The target is a tail assembly chaperone from Microbacteriaceae.

Target sequence: MATRATKPAPAFTDADFDNWTEDDEDKAIAALAPDVKHIIVEKKFVGRFEDGVIVQLPLNITLDDLDALSESTENPVEQVKSMLRTIGGEDAVREFSAHNFTETLAMTTRFFDVFQRVAGAKLPES

Starting antibody, heavy then light variable domain, each numbered sequentially from its first residue: VH: EVQLVESGGGLVQPGGSLRLSCAASGYTYTLPFSNWVRQAPGKGLEWMGWINTHSGRTIYADSVKGRFTFSLDTSKSTAYLQMNSLRAEDTAVYYCARSFLYHYFAYWGQGTLVTVSS VL: DIQMTQSPSSLSASVGDRVTITCKASQNVLVFLAWYQQKPGKAPKALIYSASSLQSGVPYRFSGSGSGTDFTLTISSLQPEDFATYYCQQYYSRRLTFGQGTKVEIK

Predicted complex (target, then binder):
Amino acid sequence: MATRATKPAPAFTDADFDNWTEDDEDKAIAALAPDVKHIIVEKKFVGRFEDGVIVQLPLNITLDDLDALSESTENPVEQVKSMLRTIGGEDAVREFSAHNFTETLAMTTRFFDVFQRVAGAKLPES
Amino acid sequence: EVQLVESGGGLVQPGGSLRLSCAASGYTYTLPFSNWVRQAPGKGLEWMGWINTHSGRTIYADSVKGRFTFSLDTSKSTAYLQMNSLRAEDTAVYYCARSFLYHYFAYWGQGTLVTVSS
Amino acid sequence: DIQMTQSPSSLSASVGDRVTITCKASQNVLVFLAWYQQKPGKAPKALIYSASSLQSGVPYRFSGSGSGTDFTLTISSLQPEDFATYYCQQYYSRRLTFGQGTKVEIK
Repeated sequence: MATRATKPAPAFTDADFDNWTEDDEDKAIAALAPDVKHIIVEKKFVGRFEDGVIVQLPLNITLDDLDALSESTENPVEQVKSMLRTIGGEDAVREFSAHNFTETLAMTTRFFDVFQRVAGAKLPES
Repeated sequence: EVQLVESGGGLVQPGGSLRLSCAASGYTYTLPFSNWVRQAPGKGLEWMGWINTHSGRTIYADSVKGRFTFSLDTSKSTAYLQMNSLRAEDTAVYYCARSFLYHYFAYWGQGTLVTVSS
Repeated sequence: DIQMTQSPSSLSASVGDRVTITCKASQNVLVFLAWYQQKPGKAPKALIYSASSLQSGVPYRFSGSGSGTDFTLTISSLQPEDFATYYCQQYYSRRLTFGQGTKVEIK
């Protein structure tokens, strides 16, 4: 019985390692930059991950909600998870949490920047 | 535009007391955490704690717990720092800073100097 | 509390030099790290938040990098107005902490 010959995945050579430059590394890291986007629909921040998954965060929480959030969470990512839960439940939290670490942190940053601006804070300088 | 102005600094004897004020103007609704940060002459920044200007809840850094108290006068948009049993090592410029939750500080006052010396 | 340790404590550099300052956290703070500039007699000014995001109005010669425990502030071409002390600060924990500072002197 003949075994099917498969083309092996390209093997890494010593030259691949020995010739790696700082410029090669910079370009490779830049290509890994998180590609998250957002839009604002009515009173919600709507975020899209690179794989097309959508998450929604409220922009219209009360001061009491904000105080409760600040007292019940330890860090900004947990604050975002708590807010995700209010619209999409545990499924939304699970989907958010399953994404690449850098994407979830970028999404968190985008949300807080928007939330601060929507709440009437001074717009950033362009 | 948010502006913060500290006042009440000055010269005080060891063992004495002093109350600092942080008057806020502009829209601070989304910046509910009023933080106090101090800086001894020639030294770095030391976070002292915060008060939530909506709820009145406080967290104190260990270095000031028990001797210092944060309070509010919401009718004047002012946070207070009451300092008791002052020591020479409390000599510093005292800043107030506002933040969204316990995030980084985008808004700072100019500071007020407290000197504790006999 | 999370300890923040900066290196170096001070440095001297010429206008046009590339300057790097490091900040090390005693435990993982993810990307919740800010950098501040403080000039003599002035309040600190926020430069960088979320480890690498530039605050509005901050010149592009400033950049931040890192995550977890190791962070770097870079000034790509030092200018005379960059004479200042720089502080890192974690805001992962609601008990906030600063690094001890790095003084940048211009020759």

All structures here are computer models, and whether a substitution strengthens, weakens or preserves binding is likewise a computed judgement, not a measurement.

The first step puts tryptophan in place of heavy Tyr107 (CDR-H3), valine in place of light Phe32 (CDR-L1) and leucine in place of light Tyr91 (CDR-L3). Together they are predicted to destabilize the complex, so the parent sequence stays as it is. Light Phe32 had rested against the target's Pro76, Val77 and Thr108, while heavy Tyr107 and light Tyr91 only grazed Lys122 and Pro76. None of the three replacements is placed reliably in the model. Valine's smaller side chain may cover this nonpolar patch less well, though the step cannot separate the three effects.

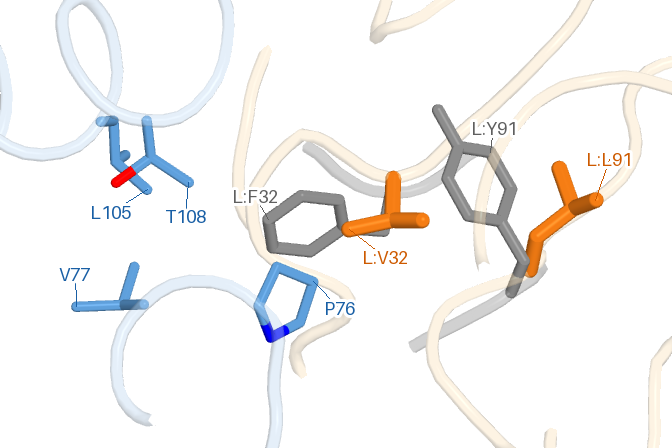
Light Phe32 to valine and light Tyr91 to leucine, near target Pro76, Val77, Leu105 and Thr108, with old side chains gray, new ones orange and target residues blue. Here and below, any dashes link polar atoms that lie close in one sampled model; only those that persist from model to model count as bonds in the text.

Next comes phenylalanine in place of light Tyr92, in CDR-L3. Predicted affinity is essentially unchanged, and the substitution is not carried forward. Tyr92 lies against the target's Asn75, and so does Phe92; light Arg94 also gains contact with Glu74. The aromatic ring, which both residues share, probably does most of the work here.

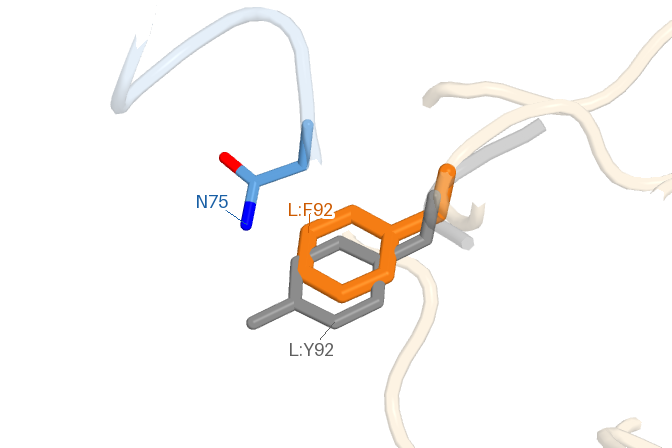
Light Tyr92 to phenylalanine, beside target Asn75.

Another step combines arginine in place of heavy Tyr29 (CDR-H1), tyrosine in place of heavy His54 (CDR-H2) and tryptophan in place of heavy Phe100 (CDR-H3). The complex is predicted to be about as stable as before, and the parent sequence is kept. Arg29 loses most of Tyr29's contact with Leu63, while Tyr54 keeps His54's contact with that residue. Trp100 holds Leu66 and Phe115 and extends to Ile61, Met83 and Phe112. Heavy Arg57 gains a salt bridge with Asp67, but light Arg94 loses its hydrogen bond to the backbone of Glu71. Gains and losses may simply offset each other.

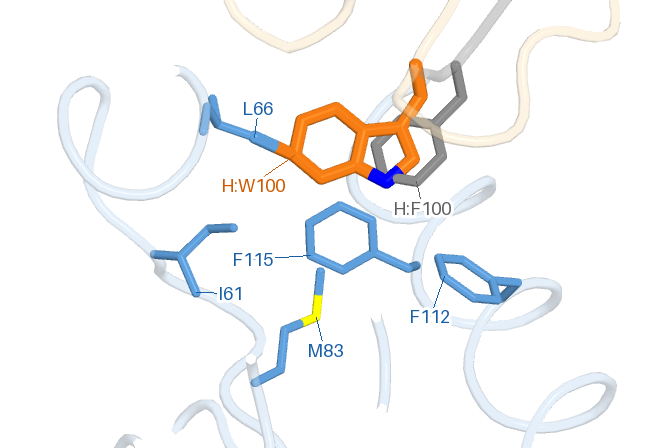
Heavy Phe100 to tryptophan, near target Ile61, Leu66, Met83, Phe112 and Phe115.

Now a single substitution, phenylalanine in place of heavy Pro32 in CDR-H1. Predicted affinity rises sharply, and Phe32 enters the parent sequence. Pro32 makes only slight contact with Leu66, whereas Phe32 lies against Ala119 and Gly120. Neighboring heavy Leu31 now meets Leu63 and Ala119, and heavy Tyr102 gains a hydrogen bond to Gln79. There are costs: heavy Arg57 loses its salt bridge with Glu71, and heavy Tyr29 and Thr30 lose their contacts. A large aromatic side chain probably covers this surface of small residues better than proline does.

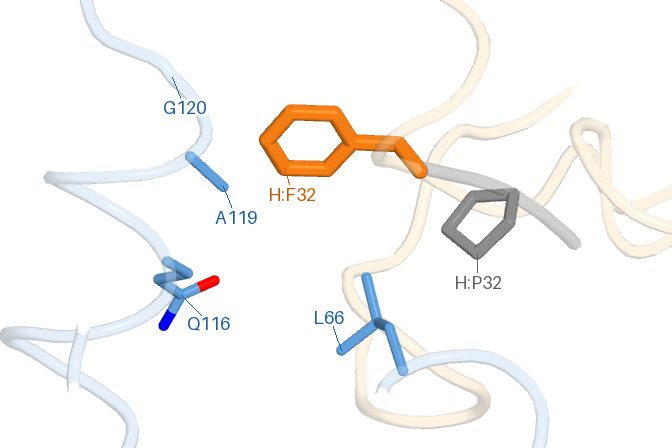
Heavy Pro32 to phenylalanine, near target Leu66, Gln116, Ala119 and Gly120.

On this new parent, one step places tyrosine at heavy position 54 instead of His54, and phenylalanine at light positions 91 and 92 instead of Tyr91 and Tyr92. The trio is predicted to destabilize the complex and is set aside. Tyr54 still touches Leu63 and Asp67 and adds Asp64, but its hydrogen bond moves from Asp67 to Asp64. Phe91 gains contact with Pro76; Phe92 keeps Asn75 but loses the hydrogen bond that Tyr92 now makes to it. Heavy Leu31 also loses Leu63 and Ala119, and heavy Phe32 loses Ala119. That lost nonpolar contact may outweigh the local gains.

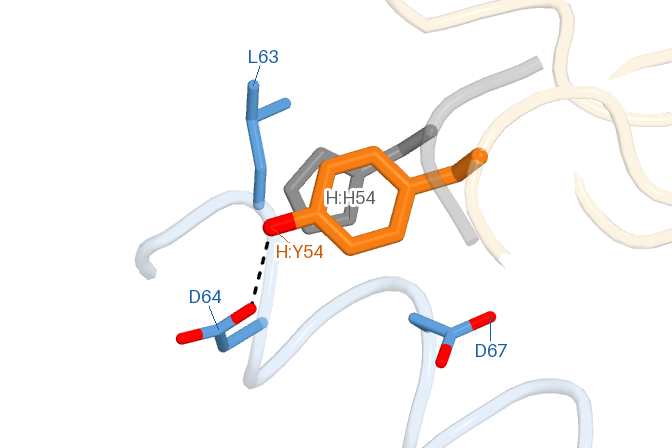
Heavy His54 to tyrosine, near target Leu63, Asp64 and Asp67.

Three light-chain substitutions follow: tyrosine in place of Ser53 (CDR-L2), aspartate in place of Tyr91 and phenylalanine in place of Tyr92. Predicted affinity falls steeply, and the parent sequence stands. Tyr53 gains contact with Thr109, Asp91 touches Pro76 as lightly as Tyr91 did, and Phe92 again keeps Asn75 without the hydrogen bond. Heavy Tyr102 loses its hydrogen bonds to Gln79 and to the backbone of Glu74. Placing a charge beside nonpolar Pro76 may be part of the problem, but the step does not isolate it.

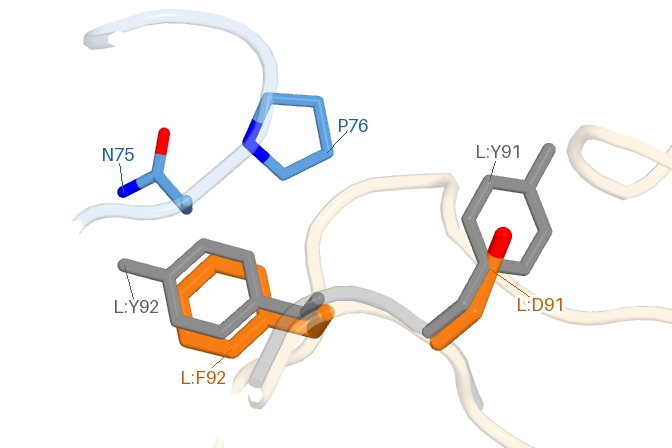
Light Tyr92 to phenylalanine and light Tyr91 to aspartate, near target Asn75 and Pro76.

Consider valine in place of heavy Phe100 and glutamate in place of heavy Tyr104, both in CDR-H3, with asparagine in place of light Ser50 in CDR-L2. This combination is predicted to destabilize the complex strongly and is dropped. Phe100 spans Leu66, Phe112, Phe115, Gln116 and Ala119; Val100 keeps only Ala119. Glu104 trades a hydrogen bond with Gln116 for a salt bridge with Lys122, and Asn50 touches Thr109 but loses Ser50's hydrogen bond to it. Valine is probably too small to cover what phenylalanine covered.

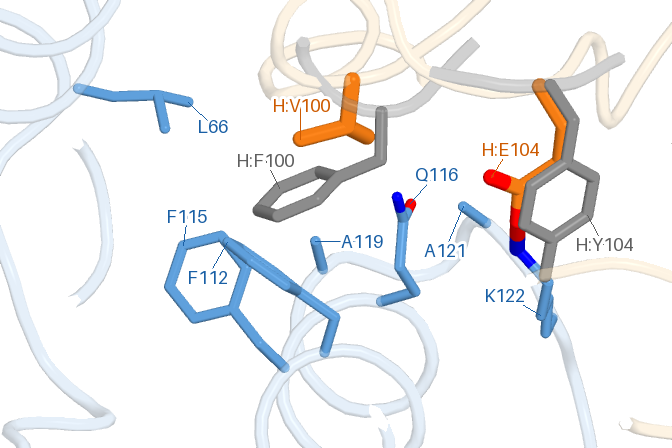
Heavy Phe100 to valine and heavy Tyr104 to glutamate, near target Leu66, Phe112, Phe115, Gln116, Ala119, Ala121 and Lys122.

Glycine in place of light Leu30 (CDR-L1) is joined by histidine in place of light Tyr92 and serine in place of light Arg94 (both CDR-L3). The predicted loss of affinity is large, leaving the parent sequence unchanged. Leu30 had touched Leu105, Tyr92 had both contacted and hydrogen-bonded Asn75, and Arg94 had hydrogen-bonded the backbone of Glu71. The model settles on no dependable position for any replacement. Serine lacks arginine's positive charge, which may matter beside acidic target residues.

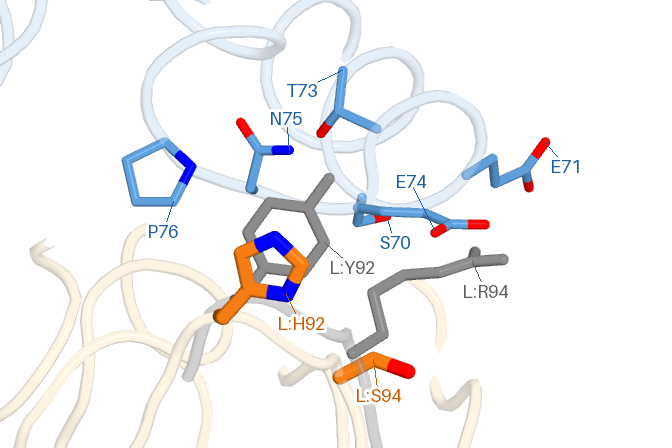
Light Tyr92 to histidine and light Arg94 to serine, near target Ser70, Glu71, Thr73, Glu74, Asn75 and Pro76.

A further step sets valine in place of heavy Thr30 (CDR-H1), serine in place of heavy Tyr102 (CDR-H3) and methionine in place of light Val31 (CDR-L1). The complex is predicted to be strongly destabilized, and nothing is carried forward. Val30 gains Ala119 and Leu123, and Met31 keeps Leu105 while adding Thr108. Ser102, however, has no lasting contact, whereas Tyr102 hydrogen-bonds Gln79 and the backbone of Glu74 and Asn75. Heavy Phe32 also loses Ala119 and Gly120. Serine's small size may leave it unable to replace tyrosine's contacts.

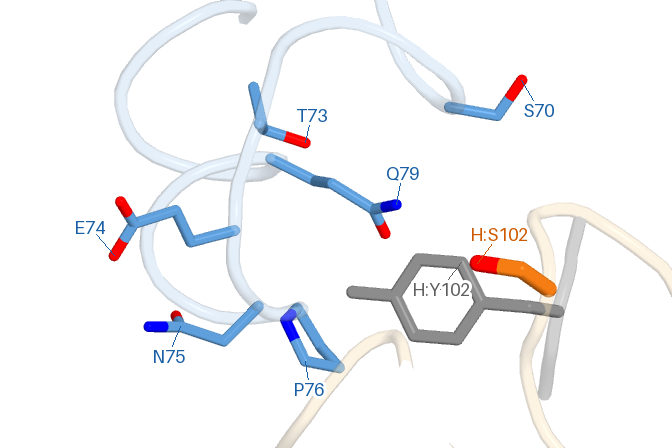
Heavy Tyr102 to serine, near target Ser70, Thr73, Glu74, Asn75, Pro76 and Gln79.

The light chain then receives phenylalanine in place of Val31, tyrosine in place of Phe32 and arginine in place of Tyr92. Predicted affinity drops by a large margin, so the parent sequence is retained. Val31 touches Leu105; Phe32 covers Pro76, Val77, Leu105 and Thr108; Tyr92 contacts and hydrogen-bonds Asn75. No replacement has a trustworthy placement. Tyrosine's added polar hydroxyl may suit the mostly nonpolar surroundings of position 32 poorly, but the three effects remain entangled.

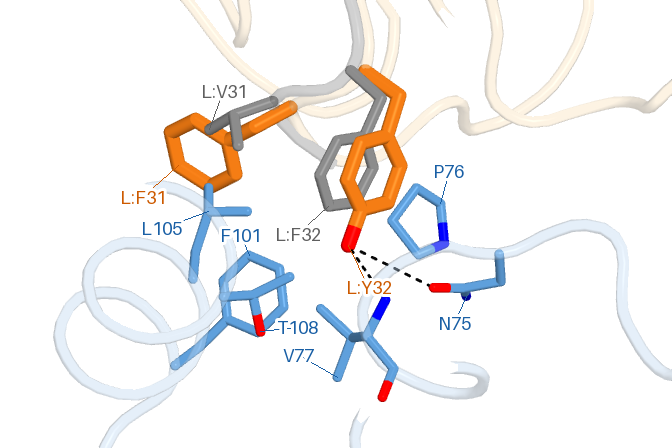
Light Phe32 to tyrosine and light Val31 to phenylalanine, near target Asn75, Pro76, Val77, Phe101, Leu105 and Thr108.

With leucine in place of heavy Phe32, methionine in place of heavy Leu101 and lysine in place of light Val31, the complex is predicted to be destabilized. The parent sequence keeps its place. Leu32 only brushes Leu63, giving up Ala119 and Gly120. Met101 keeps Leu66 and adds Ser70, while Lys31 swaps Leu105 for Thr109. The modelled binding pose also shifts, and heavy Leu31 loses both its contacts. Leucine, smaller and without a ring, may not replace Phe32 adequately.

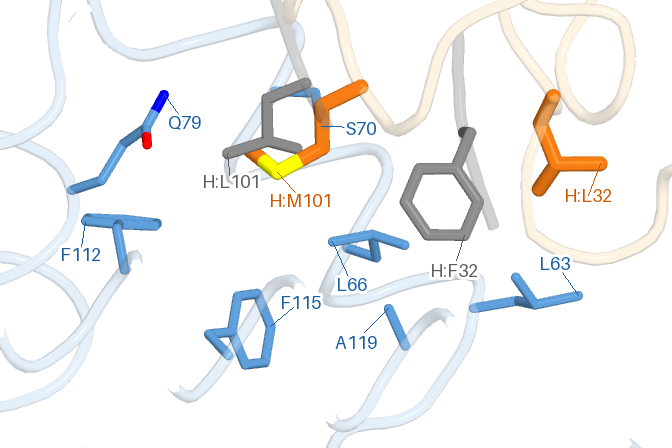
Heavy Leu101 to methionine and heavy Phe32 to leucine, near target Leu63, Leu66, Ser70, Gln79, Phe112, Phe115 and Ala119.

Isoleucine in place of heavy Thr28 (CDR-H1), valine in place of heavy Phe100 and phenylalanine in place of light Tyr49 (framework) make up another step. Together they are predicted to destabilize the complex severely, and the parent sequence remains. Ile28 gains Leu123, and Phe49 makes firmer contact with Thr109 and Asp113. Val100 retains Phe115 and Gln116 but loses Leu66, Phe112 and Ala119. As before, valine's smaller nonpolar surface is a plausible cause.

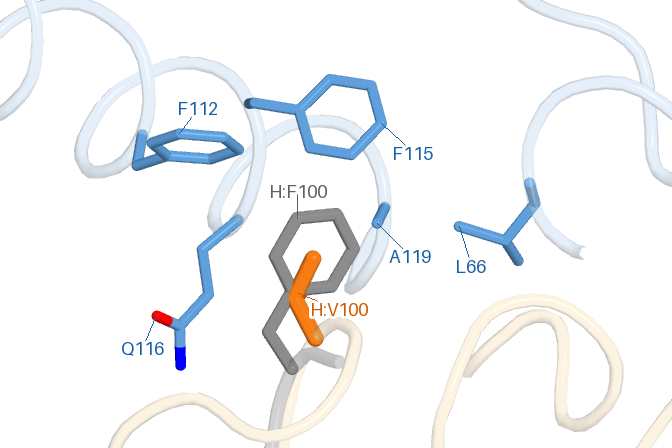
Heavy Phe100 to valine, near target Leu66, Phe112, Phe115, Gln116 and Ala119.

Tyrosine in place of heavy Asn52, in CDR-H2, is tested alone. Predicted affinity falls a long way, and Asn52 stays. The contacts at this position do not explain why: Tyr52 keeps the hydrogen bond to Asp67 and adds contact with Asp67 and Ser70. Elsewhere, heavy Leu31 loses Leu63 and Ala119, and heavy Tyr102 loses contact with Gln79. Tyrosine's extra bulk may disturb these neighbors.

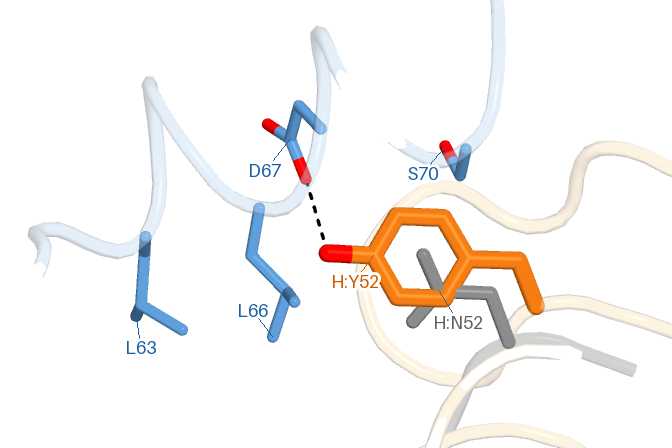
Heavy Asn52 to tyrosine, near target Leu63, Leu66, Asp67 and Ser70.

Finally, aspartate replaces heavy Phe33 (CDR-H1), tryptophan replaces light Phe32 and phenylalanine replaces light Tyr92. The combination is predicted to stabilize the complex, a clear gain, and all three substitutions join the parent sequence. Asp33 only skims Ser70, which Phe33 had contacted more fully. Trp32 keeps Pro76, Leu105 and Thr108 but not Val77, and Phe92 keeps Asn75 without the hydrogen bond. Heavy Trp50 gains Ser70, and heavy Leu101 gains Leu69. Tryptophan's larger aromatic surface may help, but the contacts do not show what Asp33 contributes.

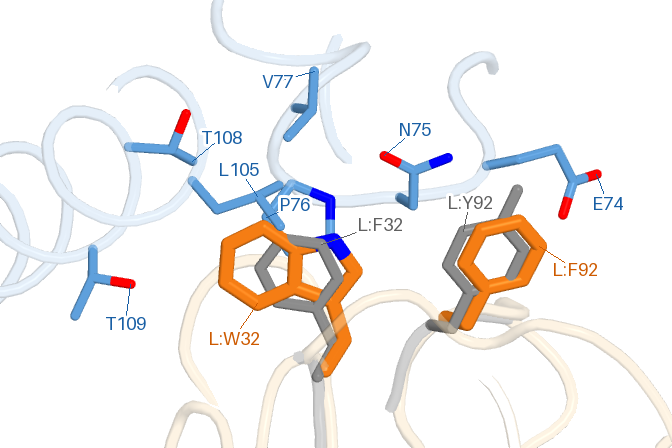
Light Phe32 to tryptophan and light Tyr92 to phenylalanine, near target Glu74, Asn75, Pro76, Val77, Leu105, Thr108 and Thr109.

This last parent sequence is the best overall, with a large predicted gain over the start. It carries heavy Phe32 and Asp33 and light Trp32 and Phe92.

Best design, heavy then light: VH: EVQLVESGGGLVQPGGSLRLSCAASGYTYTLFDSNWVRQAPGKGLEWMGWINTHSGRTIYADSVKGRFTFSLDTSKSTAYLQMNSLRAEDTAVYYCARSFLYHYFAYWGQGTLVTVSS VL: DIQMTQSPSSLSASVGDRVTITCKASQNVLVWLAWYQQKPGKAPKALIYSASSLQSGVPYRFSGSGSGTDFTLTISSLQPEDFATYYCQQYFSRRLTFGQGTKVEIK

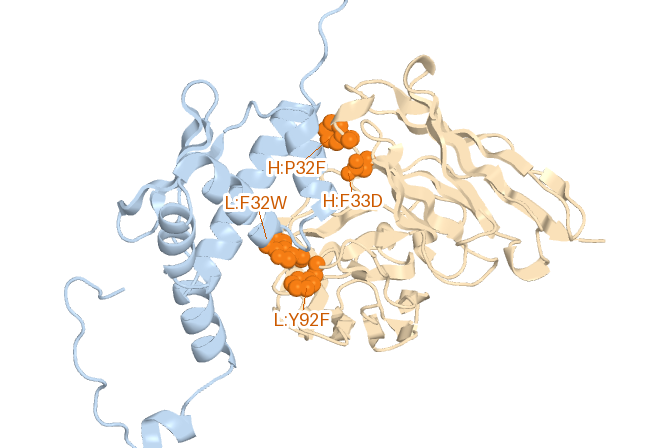
The whole complex, target pale blue and antibody pale orange, with side chains that differ from the start as orange spheres.

What do the predictions favor against this target? On the heavy chain, the best-supported choice is a large aromatic at position 32, against Ala119 and Gly120: phenylalanine alone brings a large predicted gain over proline. Position 52 favors asparagine, since tyrosine alone is strongly disfavored. Position 100 appears to want a broad aromatic reaching Leu66, Phe112 and Phe115; valine appears only in combinations that fare much worse, while tryptophan sits in one that breaks even. Tyr102, which hydrogen-bonds the backbone of Thr73, Glu74 and Asn75, also seems worth keeping.

On the light chain, position 32 favors a large nonpolar aromatic, phenylalanine or tryptophan, near Pro76 and Leu105; valine and tyrosine occur only in losing combinations. Position 92 accepts tyrosine or phenylalanine beside Asn75, although phenylalanine also appears in losing groups. Arginine at 94 suits acidic Glu71 and Glu74. It seems wise to avoid shrinking these aromatics, placing a negative charge at light position 91, or removing Arg94, though each of those warnings rests on combined substitutions. The value of heavy Asp33 remains unresolved until it is tested alone.